A nanobody against a HEAT repeat protein from Crateriforma conspicua

The starting design is a 126-residue nanobody that sits against a largely helical surface of a HEAT repeat protein from Crateriforma conspicua. All structures and effects on binding here are computed, not measured.

Target: MSTSEHEAVLNQDLFSDDTVRLMAVLRAITLIDEVSLSRMDLPCASRLVELTGHSAEMVRIGSAEALECGLPVHADEVPRLCELLADQQHGDVSYWAATLLGRCGAAGGLGGHWAEAIMALESCLTDSHFLPTRERAAWALGRIGQKAAGAMPVLRNIAEDAPPRLRRLAIEALESIRGFAA

Starting design: QVQLQESGGGLVQAGGSLTLSCAVSGLTSPSYAIGWFRQAPGKEREFVAAIRWVRGTTYYTDSVKGRFTISRDNAKNTVFLQMNSLKPEDTAVYYCAAAPYDFEDGIYREDDVDYWGQGTQVTVSS

Backbone model:
């Protein structure tokens, strides 16, 4: 089976209503070696983020484990990740959306969606009900780097008036956006 | 709800060995590394070692490299710290810790820790 055919089968199973099939594919992703996984061009990372809000705990655990393995974000998924950042019911969903946008931005993979991603992360800094998600959004903007310069005013406000960890992360993001190792 | 429970502390002679365990429950998301900090009397709590939950990459503070080994039991969600060639300077309360994974230099800061265990005493006698 070609890589494209293998990837298509994996993607189909990730949208299954059958929890048994879901659990099987989530586990299969964690068994793919790191090199092979990093080379996959499959738009399923956003679906894994959705599954971190699944009603079944085992699906939530399995999807988080699959996300940690480092499946690459396809640029076409960036708009969906921006939507998932706005999730106010499942903090894990918005947290992982911010994580993937930061990872994708660091790798230069946002494509034509970089401005949309930065705007969504900026909104998340102030609007999310989940402090861990706000913290991750600050981190993600720093990972995107100089292109996130438009978010600097919001990050400066956060650096002055936020809980301590969020304040520190905002300061670090500002440093990274300015393009220093310092 | 994430819970971390340490065990395995105790008294051991210098040069001896001891294994700490940390039972991890409720860890669903976000992606975490699990590790150990320690606090000697009158000192600040310091990072010792960590392991990424899924990929198993390990990190150690310089003073324990080559003597301590962190590992994970996939079947039981348990993290172990094997401590060999123990020195009186290793005497401390050892805390299991869970922090979100995403550090590029492999160092965990105490203020990045989301969940702490209760601590277990390790005493190394001369």
């Amino acid at each position: 089976m070609s890589t494209s055919e293998h990837e298509a089968v994996l993607n189909q199973d990730l949208f299954s209503d059958d929890t048994v099939r879901l659990m099987a594919v989530l586990r299969a992703i964690t068994l793919i070696d790191e090199v092979s996984l990093s080379r996959m061009d499959l738009p399923c990372a956003s679906r894994l983020v959705e599954l971190t809000g699944h009603s079944a705990e085992m699906v939530r655990i399995g999807s988080a484990e699959a996300l940690e393995c480092g499946l690459p974000v396809h640029a076409d998924e960036v708009p969906r990740l921006c939507e998932l950042l706005a999730d106010q019911q499942h903090g894990d969903v918005s947290y992982w959306a911010a994580t993937l946008l930061g990872r994708c931005g660091a790798a230069g993979g946002l494509g034509g969606h970089w401005a949309e991603a930065i705007m969504a992360l900026e909104s998340c800094l102030t609007d999310s009900h989940f402090l861990p998600t706000r913290e991750r959004a600050a981190w993600a903007l720093g990972r995107i780097g100089q292109k996130a310069a438009g978010a600097m005013p919001v990050l400066r406000n956060i650096a002055e008036d936020a809980p301590p960890r969020l304040r520190r992360l905002a300061i670090e993001a500002l440093e990274s956006i300015r393009g220093f190792a310092a | 709800q994430v819970q971390l429970q340490e065990s395995g502390g105790g008294l051991v002679q210098a040069g001896g060995s001891l294994t700490l365990s940390c039972a991890v429950s409720g860890l669903t998301s976000p992606s975490y590394a699990i590790g150990w900090f320690r606090q000697a009397p009158g000192k600040e709590r310091e990072f010792v070692a960590a392991i990424r939950w899924v990929r198993g990459t390990t990190y150690y503070t310089d003073s324990v490299k080559g003597r301590f080994t962190i590992s994970r039991d996939n079947a039981k969600n348990t993290v172990f710290l094997q401590m060999n060639s123990l020195k009186p300077e290793d005497t401390a309360v050892y805390y299991c810790a869970a922090a979100p994974y995403d550090f590029e230099d492999g160092i965990y800061r105490e203020d990045d820790v989301d969940y702490w265990g209760q601590g277990t005493q390790v005493t190394v006698s001369s």

Numbering is sequential along each chain, without an antibody scheme. In CDR1, S31 rests on target W96. In CDR2, V54 lies against target E65 and E68, and R55 hydrogen-bonds to the backbone of target C69. CDR3 supplies salt bridges: D102 to target R136, E104 to target R143, R109 to target E172, D111 and D112 to target R168, and D114 to target R165. This design is the first running best, and each candidate is built on the running best of the moment.

The predicted change in binding for S29P/S31T/V54Q/R109S is a large decrease. The candidate has no reliable pose, so only the old contacts offer clues. Serine at CDR3 position 109 is too short and uncharged to bridge to target E172, and glutamine puts a polar group where V54 lies against the target's glutamates. The starting design stays.

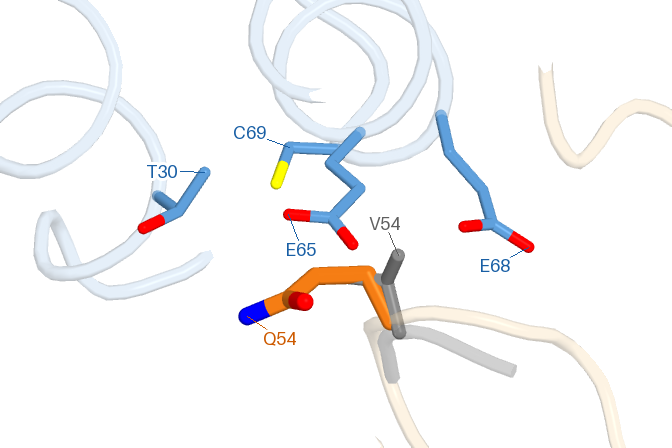
V54Q beside target T30, E65, E68 and C69, with the old side chain gray, the new one orange and target residues blue. Dashes in these pictures mark polar contacts in a single prediction; the description keeps to bonds found in a majority of the models.

For the T28I/S29I/D111N/D114I variant, modelled binding deteriorates, and its placement is uncertain. T28 and S29 in CDR1 only graze the target, whereas D111 and D114 pair with target R168 and R165. Removing negative charge opposite those arginines is a plausible cause, and the edits are dropped.

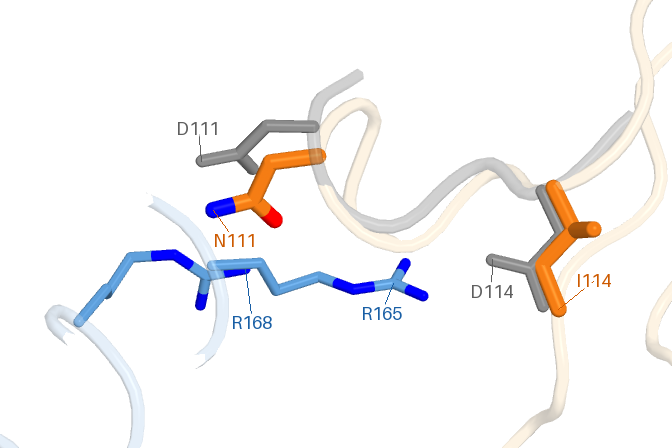
D111N/D114I near target R165 and R168, with the variant laid onto the earlier design's pose.

Following D102G/F103G/R109Y/D114S, the binder is predicted to bind more strongly. Y109 lies against target R168 as the arginine did, giving up the bridge to target E172 but probably relieving repulsion between like charges. The bridges from positions 102 and 114 also go, and the pose shifts, perhaps helped by the flexible glycines. Y101 gains a backbone hydrogen bond with target Y95, D111 and D112 settle against target R165, and E104 trades target R143 for R103 and R136. The credit is shared, and this becomes the running best.

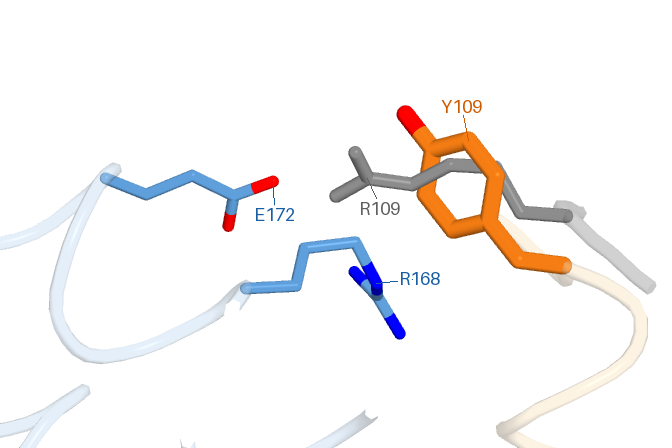
R109Y beside target R168 and E172.

Swapping in P30G/Y32T/Y101Q/Y109G is expected to leave a much weaker binder, with no dependable pose. In the running best, P30 of CDR1 sits on target I61 and A64, Y101 on target Y95, and Y109 on target R168. Removing these rings likely strips away much of the packing, and the candidate is set aside.

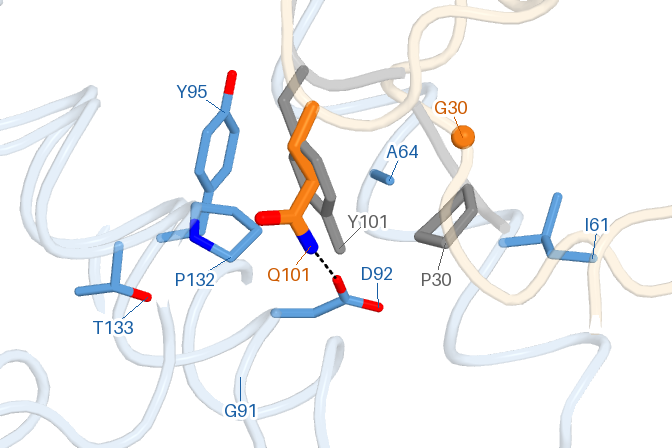
Y101Q/P30G with target I61, A64, D92, Y95 and P132.

The S31Y/Y101H/Y109F/D111L variant's affinity is estimated to be far below that of the running best, which stays. No pose is trustworthy. Leucine cannot reproduce the D111 salt bridge to target R168, and tyrosine may be too bulky at position 31, beside target E68 and W96. The milder aromatic swaps cannot be judged separately.

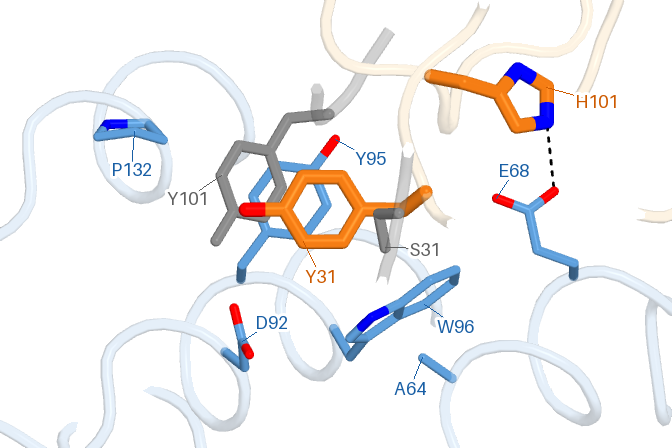
Y101H/S31Y with target E68, D92, Y95 and W96.

Versus the running best, Y101N/G102A/Y109N/D112S is predicted to bind far worse, and it finds no clear placement. The asparagines lack the broad faces that the tyrosines lay on target Y95 and R168, and serine loses the charge with which D112 engages target R165 and R168. Either loss could matter, and nothing is kept.

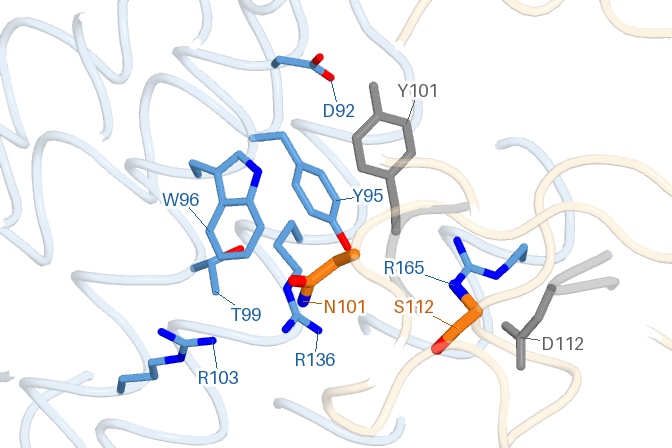
Y101N/D112S with target D92, Y95, R136 and R165.

For P30M/Y101F/E104D/D105Y, the computed effect on binding is a large drop, without a reliable pose. Methionine removes the rigid proline over target I61 and A64, phenylalanine removes the Y101 hydroxyl, and aspartate shortens the acid facing target R103 and R136. D105 has no lasting contact to lose. The contacts do not single out a cause, and the running best stands.

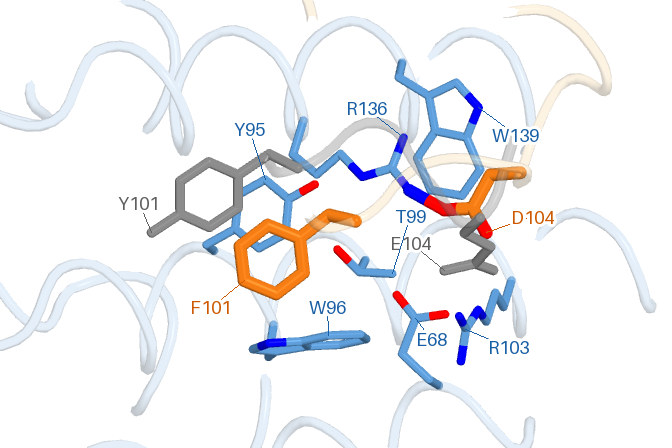
Y101F/E104D with target Y95, W96, R103 and R136.

With V54K/R55D/Y101N, predicted binding deteriorates sharply, and the pose is again unresolved. Lysine might seem to suit target E65 and E68, but aspartate at position 55, next to target C69, brings negative charge toward the same acidic patch. Y101 also loses its ring, so the CDR2 edits cannot be blamed alone. None is carried forward.

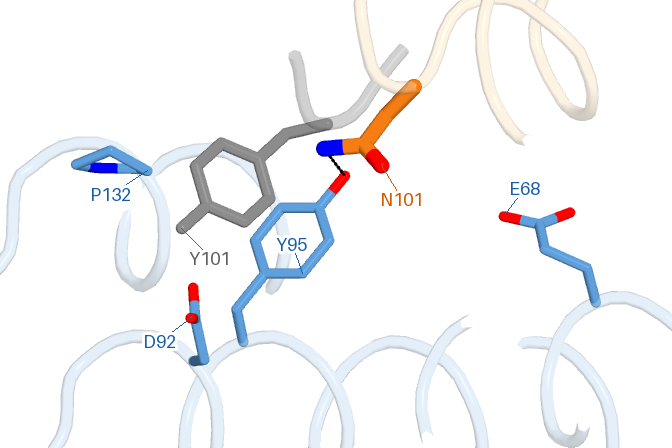
Y101N with target E68, D92, Y95 and P132.

After S31T/Y32F/G102A, the binder is expected to bind more weakly. T31 now rests on target Y95 and W96, and P100 and Y101 gain hydrogen bonds to target R165 and E68. However, F32 loses a faint contact with target E68, D111 stops packing against target R165, and R52 of CDR2 comes near the like charge of target R136. That repulsion may outweigh the gains, and the candidate is dropped.

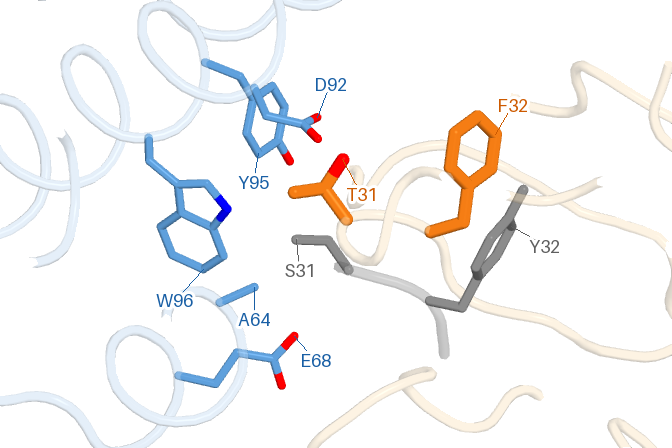
S31T/Y32F with target E68, D92, Y95 and W96.

Introducing Y32F/V54I/A99I/E104D is predicted to give a stronger binder. The edited residues gain little themselves: F32 makes no lasting contact, I54 lies on target E65 but leaves E68, I99 brushes target R165, and D104 bridges only to target R136. The benefit may come from reseating CDR3. Y101 now reaches target F130 and its backbone bonds to target R165, while G102 takes over the backbone bond with target Y95. This is the new running best, although Y32F and E104D each appeared earlier in a losing combination.

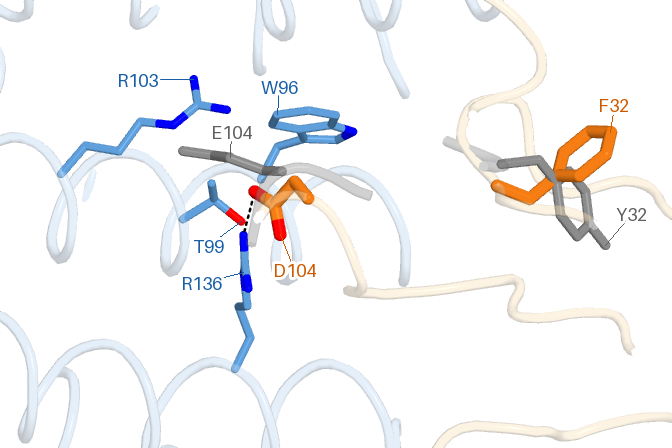
E104D/Y32F with target W96, T99, R103 and R136.

The I54T/D104E/Y109N/D111N variant's estimated affinity is lower than that of the running best. T54 still touches target E65, and E104 keeps the bridge to target R136 while adding a hydrogen bond to target Y95. The likelier damage is around target R168: N109 no longer holds it, and neutral N111 loses the salt bridge and only grazes it. D112 also stops packing on target R165. The edits are discarded.

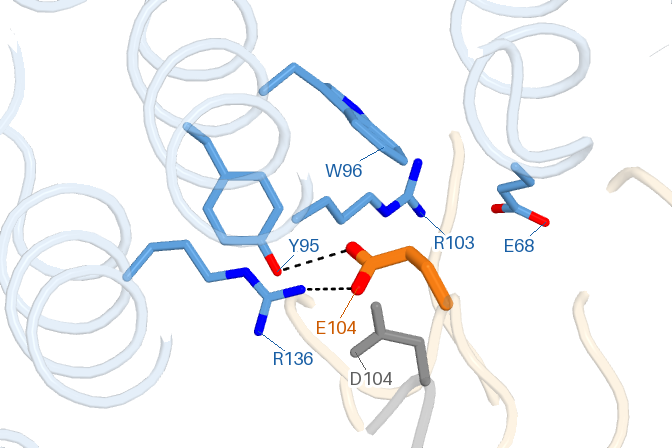
D104E with target E68, Y95, W96, R103 and R136.

Against the running best, R52S/I99F/G103S/Y109L binds far worse in the prediction. L109 still lies on target R168, but S52 loses the salt bridge to target E68, and F99 and S103 lose light contacts with target R165. Y101 leaves target F130, and the backbone bonds from Y101 and G102 break. This suggests that CDR3 has slipped out of its seat, and the running best is unchanged.

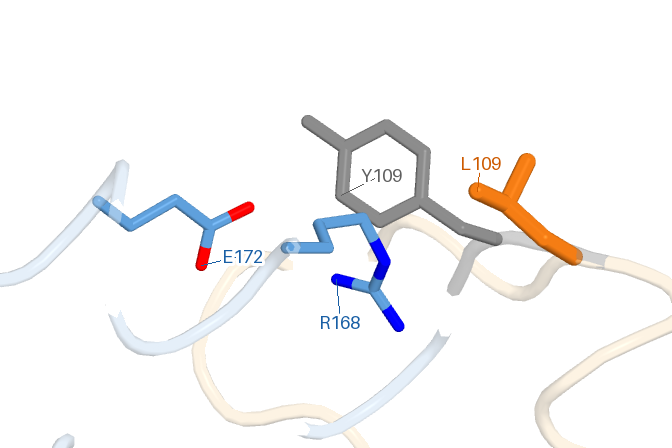
Y109L beside target R168 and E172.

The expected change in binding for Y101R/G102L/Y109G/D111S is a steep decrease, with no credible pose. In the running best, Y101 nestles among target Y95, F130 and P132 and hydrogen-bonds to target D92. Arginine there would bring positive charge near target R165, leucine may crowd the backbone bond at position 102, and the other edits remove side chains that hold target R168. All are dropped.

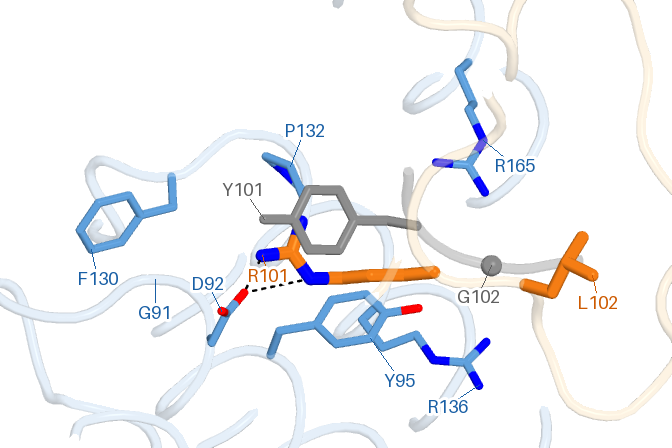
Y101R/G102L with target D92, Y95, F130, P132 and R165.

For the S31I/F32Y/A33S variant, predicted binding improves. I31 gives up the serine's hydrogen bond to target E68 and lies against target Y95 and W96, whose rings suit a nonpolar side chain. Elsewhere, S29 hydrogen-bonds to target D92, I54 regains target E68, and the P100 backbone bonds to target R165. Neither the restored Y32 nor S33 makes lasting contact, so I31 is the likeliest contributor, though it is not tested alone. This becomes the running best.

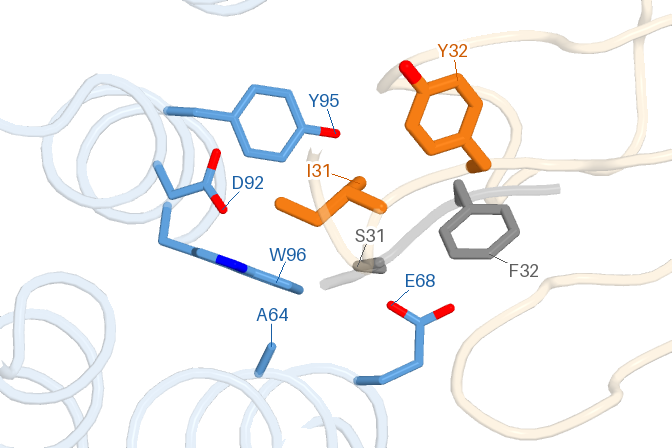
S31I/F32Y with target A64, E68, D92, Y95 and W96.

Following I31W/I99V/G102R/D112E, the binder is predicted to bind much more weakly, and its pose is uncertain. Tryptophan may overfill the space beside target Y95 and W96, and arginine adds bulk and positive charge where G102 bonds to target Y95. Glutamate keeps the charge of D112 but changes its reach to target R165 and R168. The running best stays.

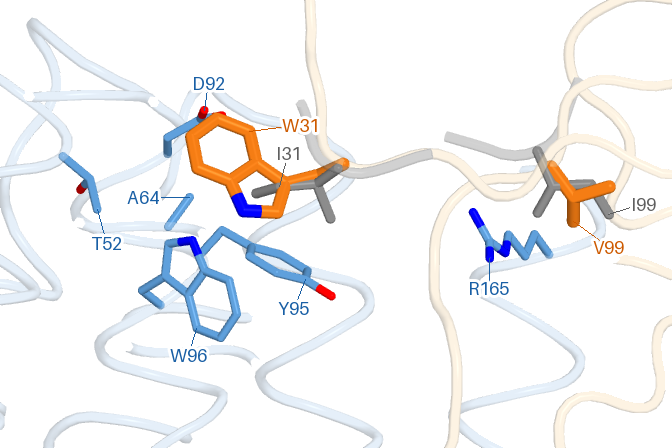
I31W/I99V with target Y95, W96 and R165, the variant laid onto the earlier design's pose.

The best design overall carries S31I/A33S/V54I/A99I/D102G/F103G/E104D/R109Y/D114S. It is predicted to bind far better than the start, with a confidently modelled interface.

Final design: QVQLQESGGGLVQAGGSLTLSCAVSGLTSPIYSIGWFRQAPGKEREFVAAIRWIRGTTYYTDSVKGRFTISRDNAKNTVFLQMNSLKPEDTAVYYCAAIPYGGDDGIYYEDDVSYWGQGTQVTVSS

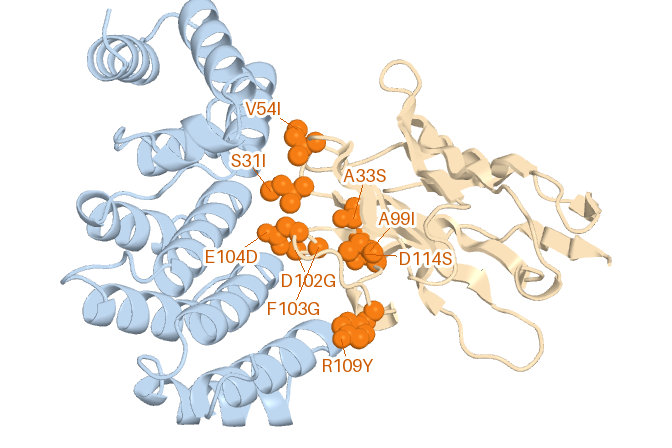
The whole final complex, with the target pale blue, the binder pale orange and side chains that differ from the start as orange spheres.

On this target, the predictions favor nonpolar packing in an aromatic center, flanked by matched charges. In the center, binder Y101 lies among target Y95, F130 and P132 and hydrogen-bonds to target D92, as does S29. Position 31 does best with a medium-sized nonpolar residue, isoleucine, against target Y95 and W96. Glycines at 102 and 103 appear to help the CDR3 backbone bond with target Y95 and R165.

On the basic side, the predictions favor an acid at binder position 104 for target R103 and R136, aspartates at 111 and 112 for target R165 and R168, and tyrosine at 109 against target R168. On the acidic side, they favor binder R52 and R55 opposite target E68 and E65, with a branched nonpolar residue at 54.

They disfavor replacing binder Y101, P30 or the arginines of CDR2, neutralizing D111 or D112, enlarging G102, and putting an aromatic at 31 or a small residue at 109. Since every candidate combines several edits, each of these preferences is an inference from groups of changes.